Mutating a minibinder against a secreted protein from Alphaproteobacteria

Target sequence: MSSVVRQLLLAAACLAASSAVATGGKADPIHVERDGLKLEMAPLADDPVRAFFLARGFPSDDAQHIVETACLFRSAIGNSFSAEGSPVVTVALTEWRVTPASGRLGALKLREDWESVWKARGVPGDAATAFYWSLFPTEQTFYPTDYNWGFLTFGLPSGTVFDLTLSWRTGGSSHGTTIRGLQCPR

Starting binder sequence: MSAEEREMYRHKDELLREFRSIARNGDSPEDDARLEVLADRIVGASILLGIPPEVLRDLAEEFAN

Folding the sequences together gives this model.
Amino acid sequence: MSSVVRQLLLAAACLAASSAVATGGKADPIHVERDGLKLEMAPLADDPVRAFFLARGFPSDDAQHIVETACLFRSAIGNSFSAEGSPVVTVALTEWRVTPASGRLGALKLREDWESVWKARGVPGDAATAFYWSLFPTEQTFYPTDYNWGFLTFGLPSGTVFDLTLSWRTGGSSHGTTIRGLQCPR
Amino acid sequence: MSAEEREMYRHKDELLREFRSIARNGDSPEDDARLEVLADRIVGASILLGIPPEVLRDLAEEFAN
Repeated sequence: MSSVVRQLLLAAACLAASSAVATGGKADPIHVERDGLKLEMAPLADDPVRAFFLARGFPSDDAQHIVETACLFRSAIGNSFSAEGSPVVTVALTEWRVTPASGRLGALKLREDWESVWKARGVPGDAATAFYWSLFPTEQTFYPTDYNWGFLTFGLPSGTVFDLTLSWRTGGSSHGTTIRGLQCPR
Repeated sequence: MSAEEREMYRHKDELLREFRSIARNGDSPEDDARLEVLADRIVGASILLGIPPEVLRDLAEEFAN
């Protein structure tokens, strides 16, 4: 086993214990299942999100900043195939696009993009690390039946209406779709 | 506990089983790459579920040396 894996686990083990879980949002999940991709996501209400990050060491003002600016959705993403020999599904969030009602197309705010935000605000390192691990990895490969949970952040103001253009690869083939009329939580 | 929360726990346990199996038996660069993916997902799931940090420390110590 590589020392990188061991160091990752030990670093994560230094995080503060928490009892708050931000799941079970009130809206029905948005569901996409096509061409090997399976995606479910739903916006999380402000109070659960605030509680989640307060419990993980965020100062009150910075937890409020997440609520106001992250446009946070909980999600599950994976490979819908189950048969042996089925192709892998690859997701690179750098290729996803957000189009707010104002019309300017943009990128997702990725787990790496938040690191400088928390550093500039003086957020404690353990809290910033918990935030990082709560968000989806930027690139993932999913074998058949494989999936992962995580948060997506679209980096839009609370209440913003937007379209999401998402993409993935199934085996060697590129695929994409646009989900219209999504709304950031209020 | 919600059904979603229950599924997250089940999935985390599935990830741990695969991680332990590969860590015990695997030695290839492909196995090392898979272990890194699994560790990332286990940490992520643990953060989402609020699992105590002692559990992650025990896992890391299990495979120390």

All structures and outcomes here are computed predictions, and none has been checked by experiment.

Trial 1 puts leucine in place of Phe19, in the binder's first helix. For this variant, the predicted strength of binding shrinks sharply. Phe19 rests against the target's Met1 and Val5, while the leucine variant cannot be placed on the target with confidence. The smaller side chain may cover this hydrophobic patch too poorly. The starting design remains the running best.

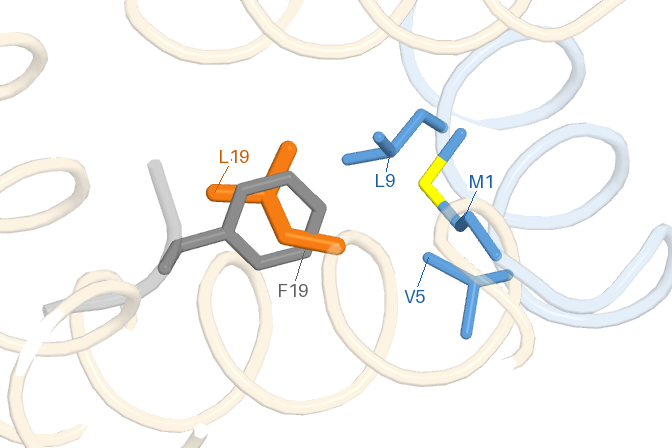
Leucine in place of Phe19, overlaid on the earlier pose near Met1, Val5 and Leu9, with the old side chain gray, the new one orange and target residues blue. In every panel, a dashed line is a polar contact in that particular model; the text goes by what most predictions agree on, which may be fewer bonds.

Trial 2 puts glutamine in place of Asp40, in the second helix. The glutamine form is predicted to grip the target more tightly. Asp40 forms a salt bridge with the target's Arg111 and lies against Trp133; glutamine keeps only the tryptophan contact. A neutral amide may be easier to bury beside that ring than a charge, though the contacts alone do not explain the gain. This variant becomes the running best.

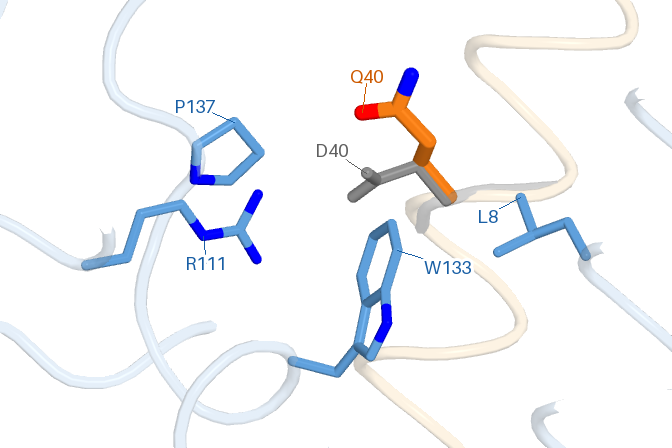
Glutamine in place of Asp40, with the target's Leu8, Arg111, Trp133 and Pro137.

Trial 3 puts phenylalanine in place of Lys12, in the first helix, and valine in place of Ala39, in the second. After these mutations, the binder shows a predicted gain in affinity over the running best. Neither residue at position 12 holds a lasting contact. Ala39 only grazes the target, whereas valine nestles against its Val4, Gln7 and Leu8. The binder resettles, moving Phe19 from the target's Val5 to Val4 and drawing Gln40 off Trp133. Fuller hydrophobic packing may help, but neither mutation can be credited alone. Both are carried forward.

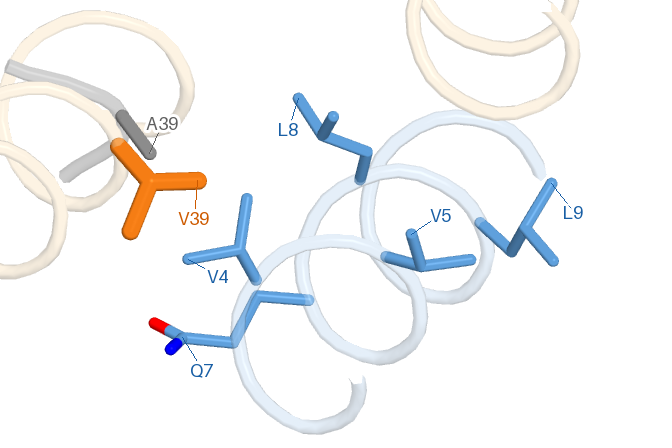
Valine in place of Ala39, with the target's Val4, Val5, Gln7, Leu8 and Leu9.

Trial 4 puts glutamine in place of Leu59, in the third helix. For this variant, the computed strength of binding shrinks. Leu59 meets the target's Leu8, and glutamine finds no lasting partner. A polar amide is probably a poor match for this greasy surface, and Leu59 stays.

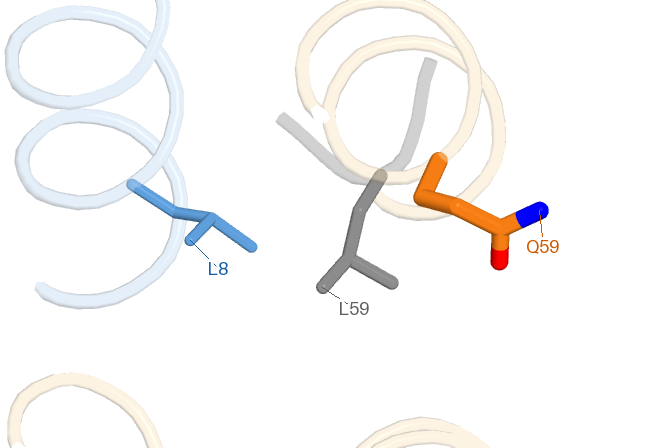
Glutamine in place of Leu59, with the target's Leu8.

Trial 5 puts glutamine in place of Glu4 and aspartate in place of Glu5, early in the first helix. This form is expected to grip the target about as tightly as the running best. Position 4 stays against the target's Trp149 but trades its salt bridge with Arg74 for a hydrogen bond. Position 5 leaves the target's Val21 and Thr23 and takes over the salt bridge, which may compensate. Neither mutation is kept.

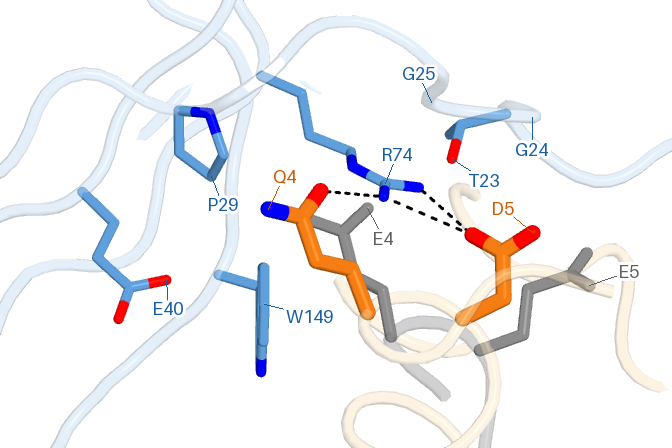
Glutamine in place of Glu4 and aspartate in place of Glu5, with target residues including Thr23, Arg74 and Trp149.

Trial 6 puts aspartate in place of the binder's Glu4. After this mutation, predicted affinity is roughly at parity with the running best. The shorter acid still pairs with the target's Arg74 and touches Trp149, though it sits near the like charge of the target's Glu40. Either length seems acceptable here, and Glu4 stays.

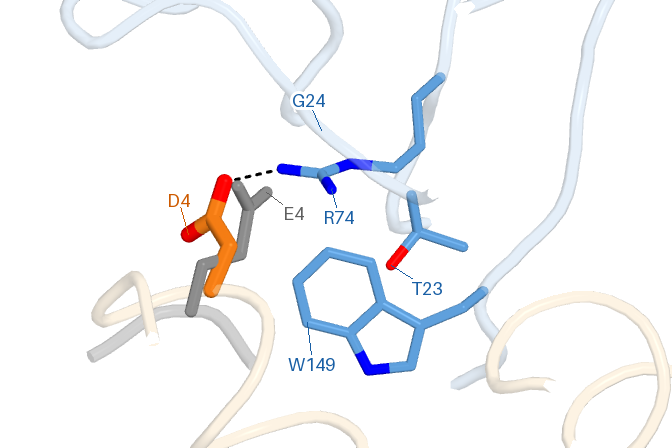
Aspartate in place of Glu4, with the target's Thr23, Gly24, Arg74 and Trp149.

Trial 7 puts glutamine in place of Arg41, in the second helix, and alanine in place of Pro53, in the third. For this variant, the modelled strength of binding shrinks. Arg41 forms a salt bridge with the target's Asp146, hydrogen bonds to the Thr141 backbone, and lies along Phe142 and Asn148. Glutamine retains only Asn148. Alanine keeps proline's contacts with the target's Ala12 and Leu15, so losing arginine is the likelier cause, although the pair cannot settle this. Both mutations are dropped.

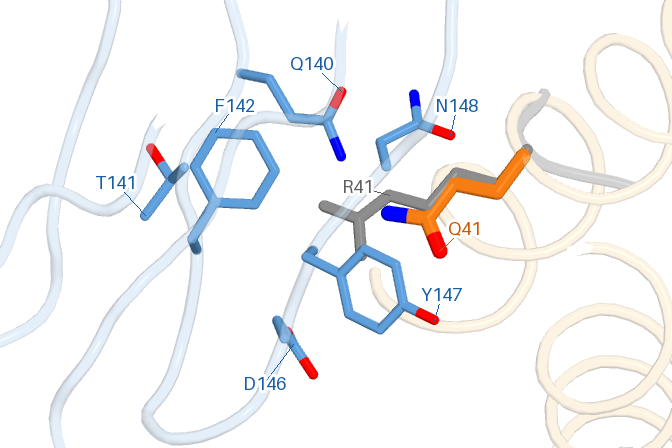
Glutamine in place of Arg41, with target residues including Thr141, Phe142, Asp146 and Asn148.

Trial 8 puts phenylalanine in place of Tyr9, in the first helix. The phenylalanine form is predicted to grip the target about as tightly. Tyrosine only brushes the target's Val21 and phenylalanine makes no persistent contact, so the hydroxyl appears to matter little. The running best is unchanged.

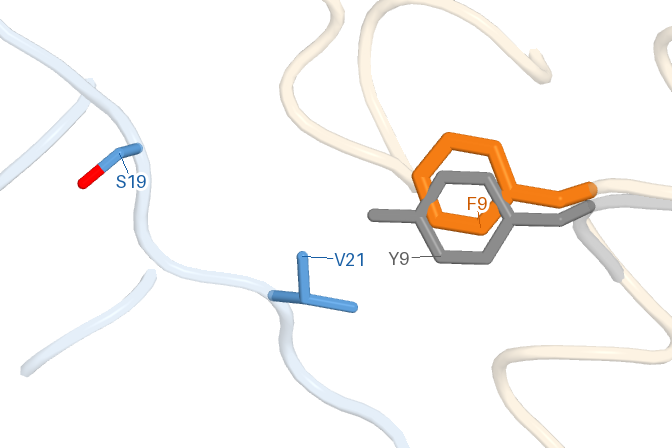
Phenylalanine in place of Tyr9, with the target's Ser19 and Val21.

Trial 9 puts glutamate in place of the binder's Pro53. After this mutation, computed affinity is about level with the running best. Glutamate keeps the contacts with the target's Ala12 and Leu15 and adds Ala16. Its carbon stem may stand in for the proline ring while its charge stays in water. Pro53 is retained.

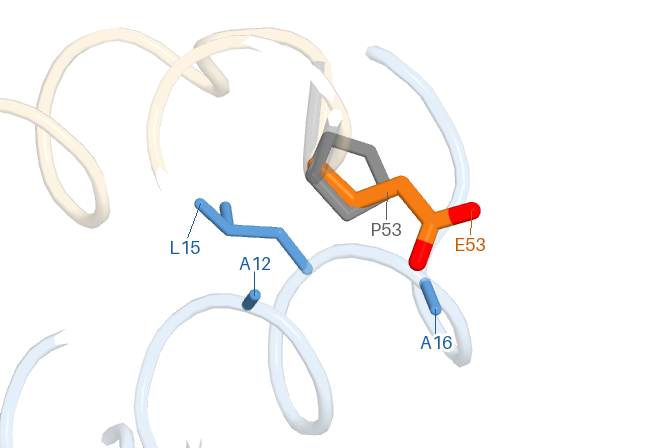
Glutamate in place of Pro53, with the target's Ala12, Leu15 and Ala16.

Trial 10 puts lysine in place of Leu48, late in the second helix. For the lysine variant, the predicted strength of binding shrinks greatly. Leucine fits among the target's Ser134, Trp149 and Phe151, while lysine touches only Trp149. The binder's Glu4 also loses its hold on Arg74 and Trp149. This largely aromatic site probably cannot accommodate a charge, and Leu48 stays.

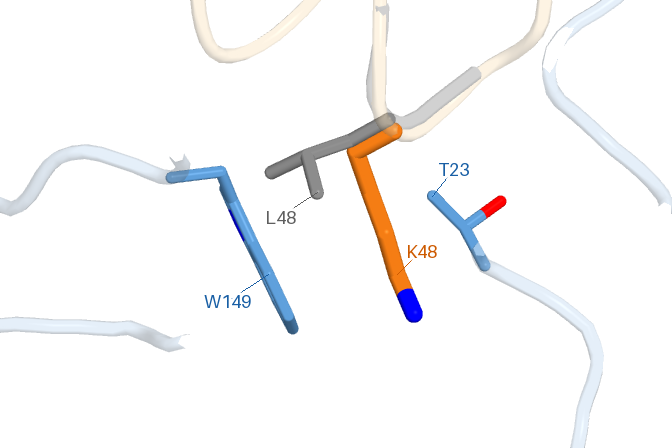
Lysine in place of Leu48, with the old binder overlaid on the new pose near the target's Thr23 and Trp149.

Trial 11 puts lysine in place of both Leu48 and the third helix's Ala60. This form is modelled to grip the target far less tightly. The binder moves, and Lys48 again keeps only Trp149, now close to the positive charge of the target's Arg74. Ala60 touches the target's Leu8 and Leu9, and lysine only Leu9. Since Lys48 alone causes a large predicted loss, the effect of Lys60 is unclear. Neither is kept.

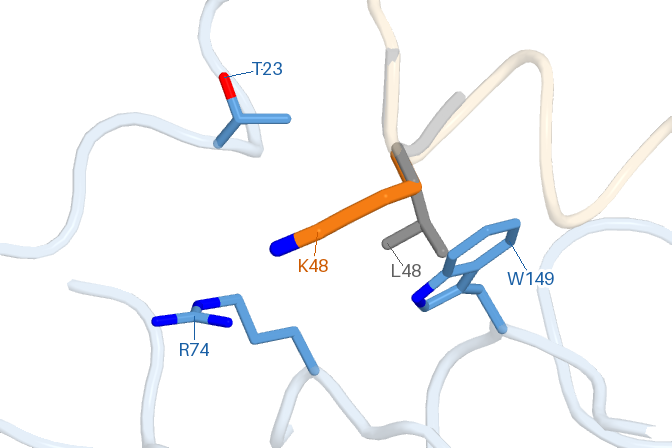
Lysine in place of Leu48, with the old binder overlaid on the new pose near the target's Thr23, Arg74 and Trp149.

Trial 12 puts tyrosine in place of Arg41 and aspartate in place of Gly44, both in the second helix. After these mutations, the binder shows a large predicted loss in affinity. Tyrosine stays against the target's Phe142 and Asn148 and hydrogen bonds to Asp146, but the salt bridge and the Thr141 bond are gone. Gly44 skims the target's Trp133, while aspartate hydrogen bonds to Asn148. The binder is displaced, and its Phe19 and Val39 lose the target's Val4. The missing arginine, crowding at position 44, or both may be responsible. The pair is discarded.

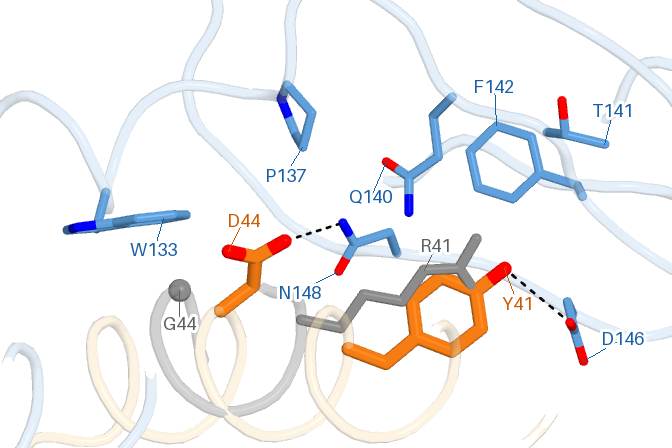
Tyrosine in place of Arg41 and aspartate in place of Gly44, with target residues including Trp133, Phe142, Asp146 and Asn148.

Trial 13 puts arginine in place of the binder's Tyr9 and alanine back in place of Val39. For this variant, the expected strength of binding persists. Arginine finds no regular partner, and alanine gives up valine's snug fit against the target's Val4, Gln7 and Leu8. The binder slides so that Phe19 returns to the target's Met1 and Val5, which may compensate. This cautions against crediting valine alone for the gain in trial 3. The running best stands.

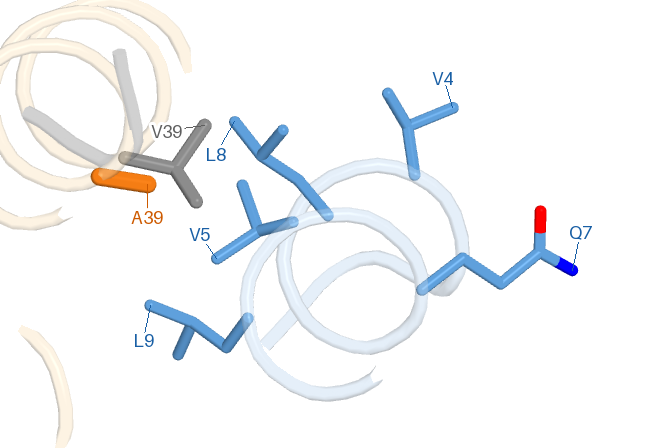
Alanine in place of Val39, with the target's Val4, Val5, Gln7, Leu8 and Leu9.

Trial 14 puts histidine in place of Leu49, at the end of the second helix. The histidine form is predicted to grip the target much less tightly. Leucine has only glancing contacts with the target's Ser19, Ala20, Val21 and Arg56. Histidine leans on Trp149 instead, and the binder repositions, with its first helix losing contacts to Thr23, Tyr147 and Trp149. The polar ring may disturb how that helix sits. Leu49 stays.

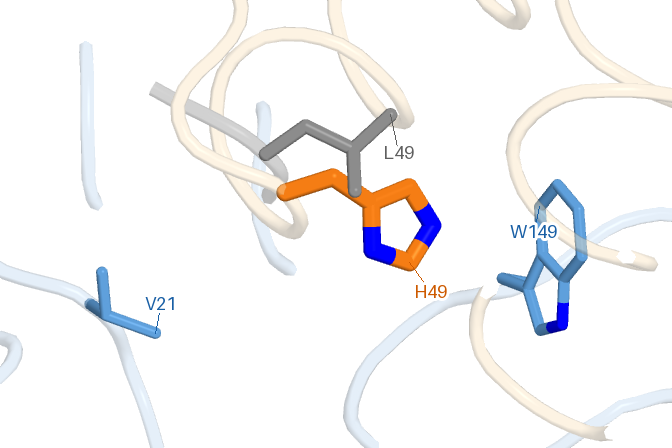
Histidine in place of Leu49, with the target's Val21 and Trp149.

Trial 15 puts isoleucine in place of Glu36, in the second helix. After this mutation, modelled affinity is near parity with the running best. Glutamate's hydrogen bond to the target's Gln7 disappears, and isoleucine forms nothing lasting instead. That bond seems to contribute little, perhaps because water can replace it. The mutation is not kept.

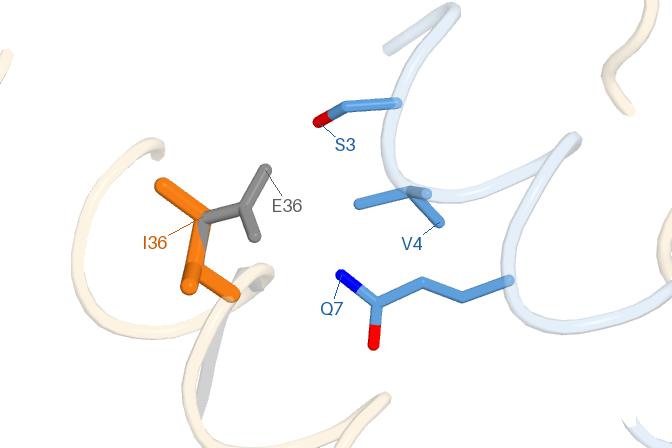
Isoleucine in place of Glu36, with the target's Ser3, Val4 and Gln7.

Trial 16 puts histidine in place of the binder's Arg41. For this variant, the predicted strength of binding shrinks. Histidine touches the target's Phe142, Asp146 and Asn148 but makes neither the salt bridge nor the bond to the Thr141 backbone. As a lone mutation, it supports the inference that arginine's charge and reach matter here. Arg41 stays.

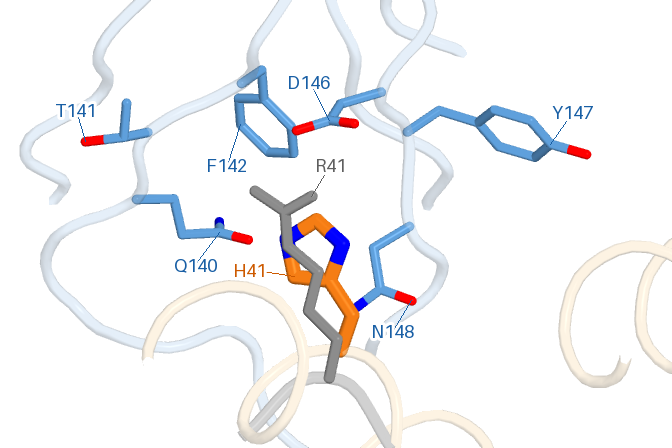
Histidine in place of Arg41, with target residues including Thr141, Phe142, Asp146 and Asn148.

The overall best is the design from trial 3, with phenylalanine in place of Lys12, valine in place of Ala39 and glutamine in place of Asp40. It is predicted to bind far better than the starting design, with a confidently modelled interface.

Final binder sequence: MSAEEREMYRHFDELLREFRSIARNGDSPEDDARLEVLVQRIVGASILLGIPPEVLRDLAEEFAN

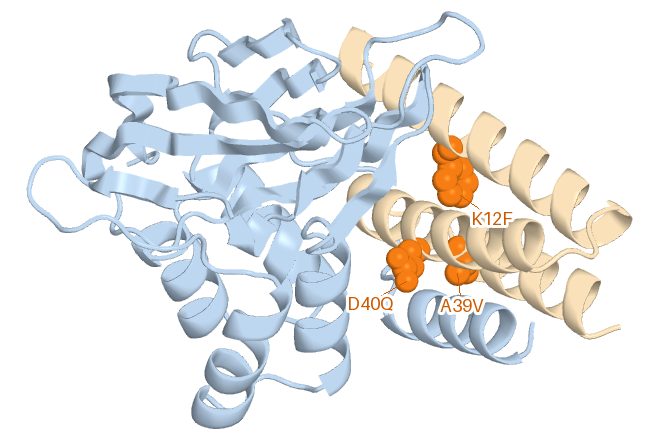
The final complex, with the target pale blue, the binder pale orange and the side chains that differ from the start as orange spheres.

Against this target, the predictions favor hydrophobic coverage of the N-terminal helix, with the binder's Phe19 by Val4 and its Leu59 on Leu8. Valine at position 39 fits this surface without appearing essential. The binder's Val43, Ile47 and Leu56 extend the packing toward the target's Ala11, Leu15 and Trp133, though none is mutated here. On the target's strands, the predictions favor leucine at binder position 48, against Trp149 and Phe151, and arginine at 41, reaching Asp146 and the Thr141 backbone. They also favor an acid at position 4 or 5 to meet the target's Arg74, and neutral glutamine over aspartate at 40.

Binder positions 9, 36 and 53 appear tolerant. The predictions argue against leucine at 19, lysine at 48, histidine at 49, glutamine at 59, and every tested variant that gives up Arg41.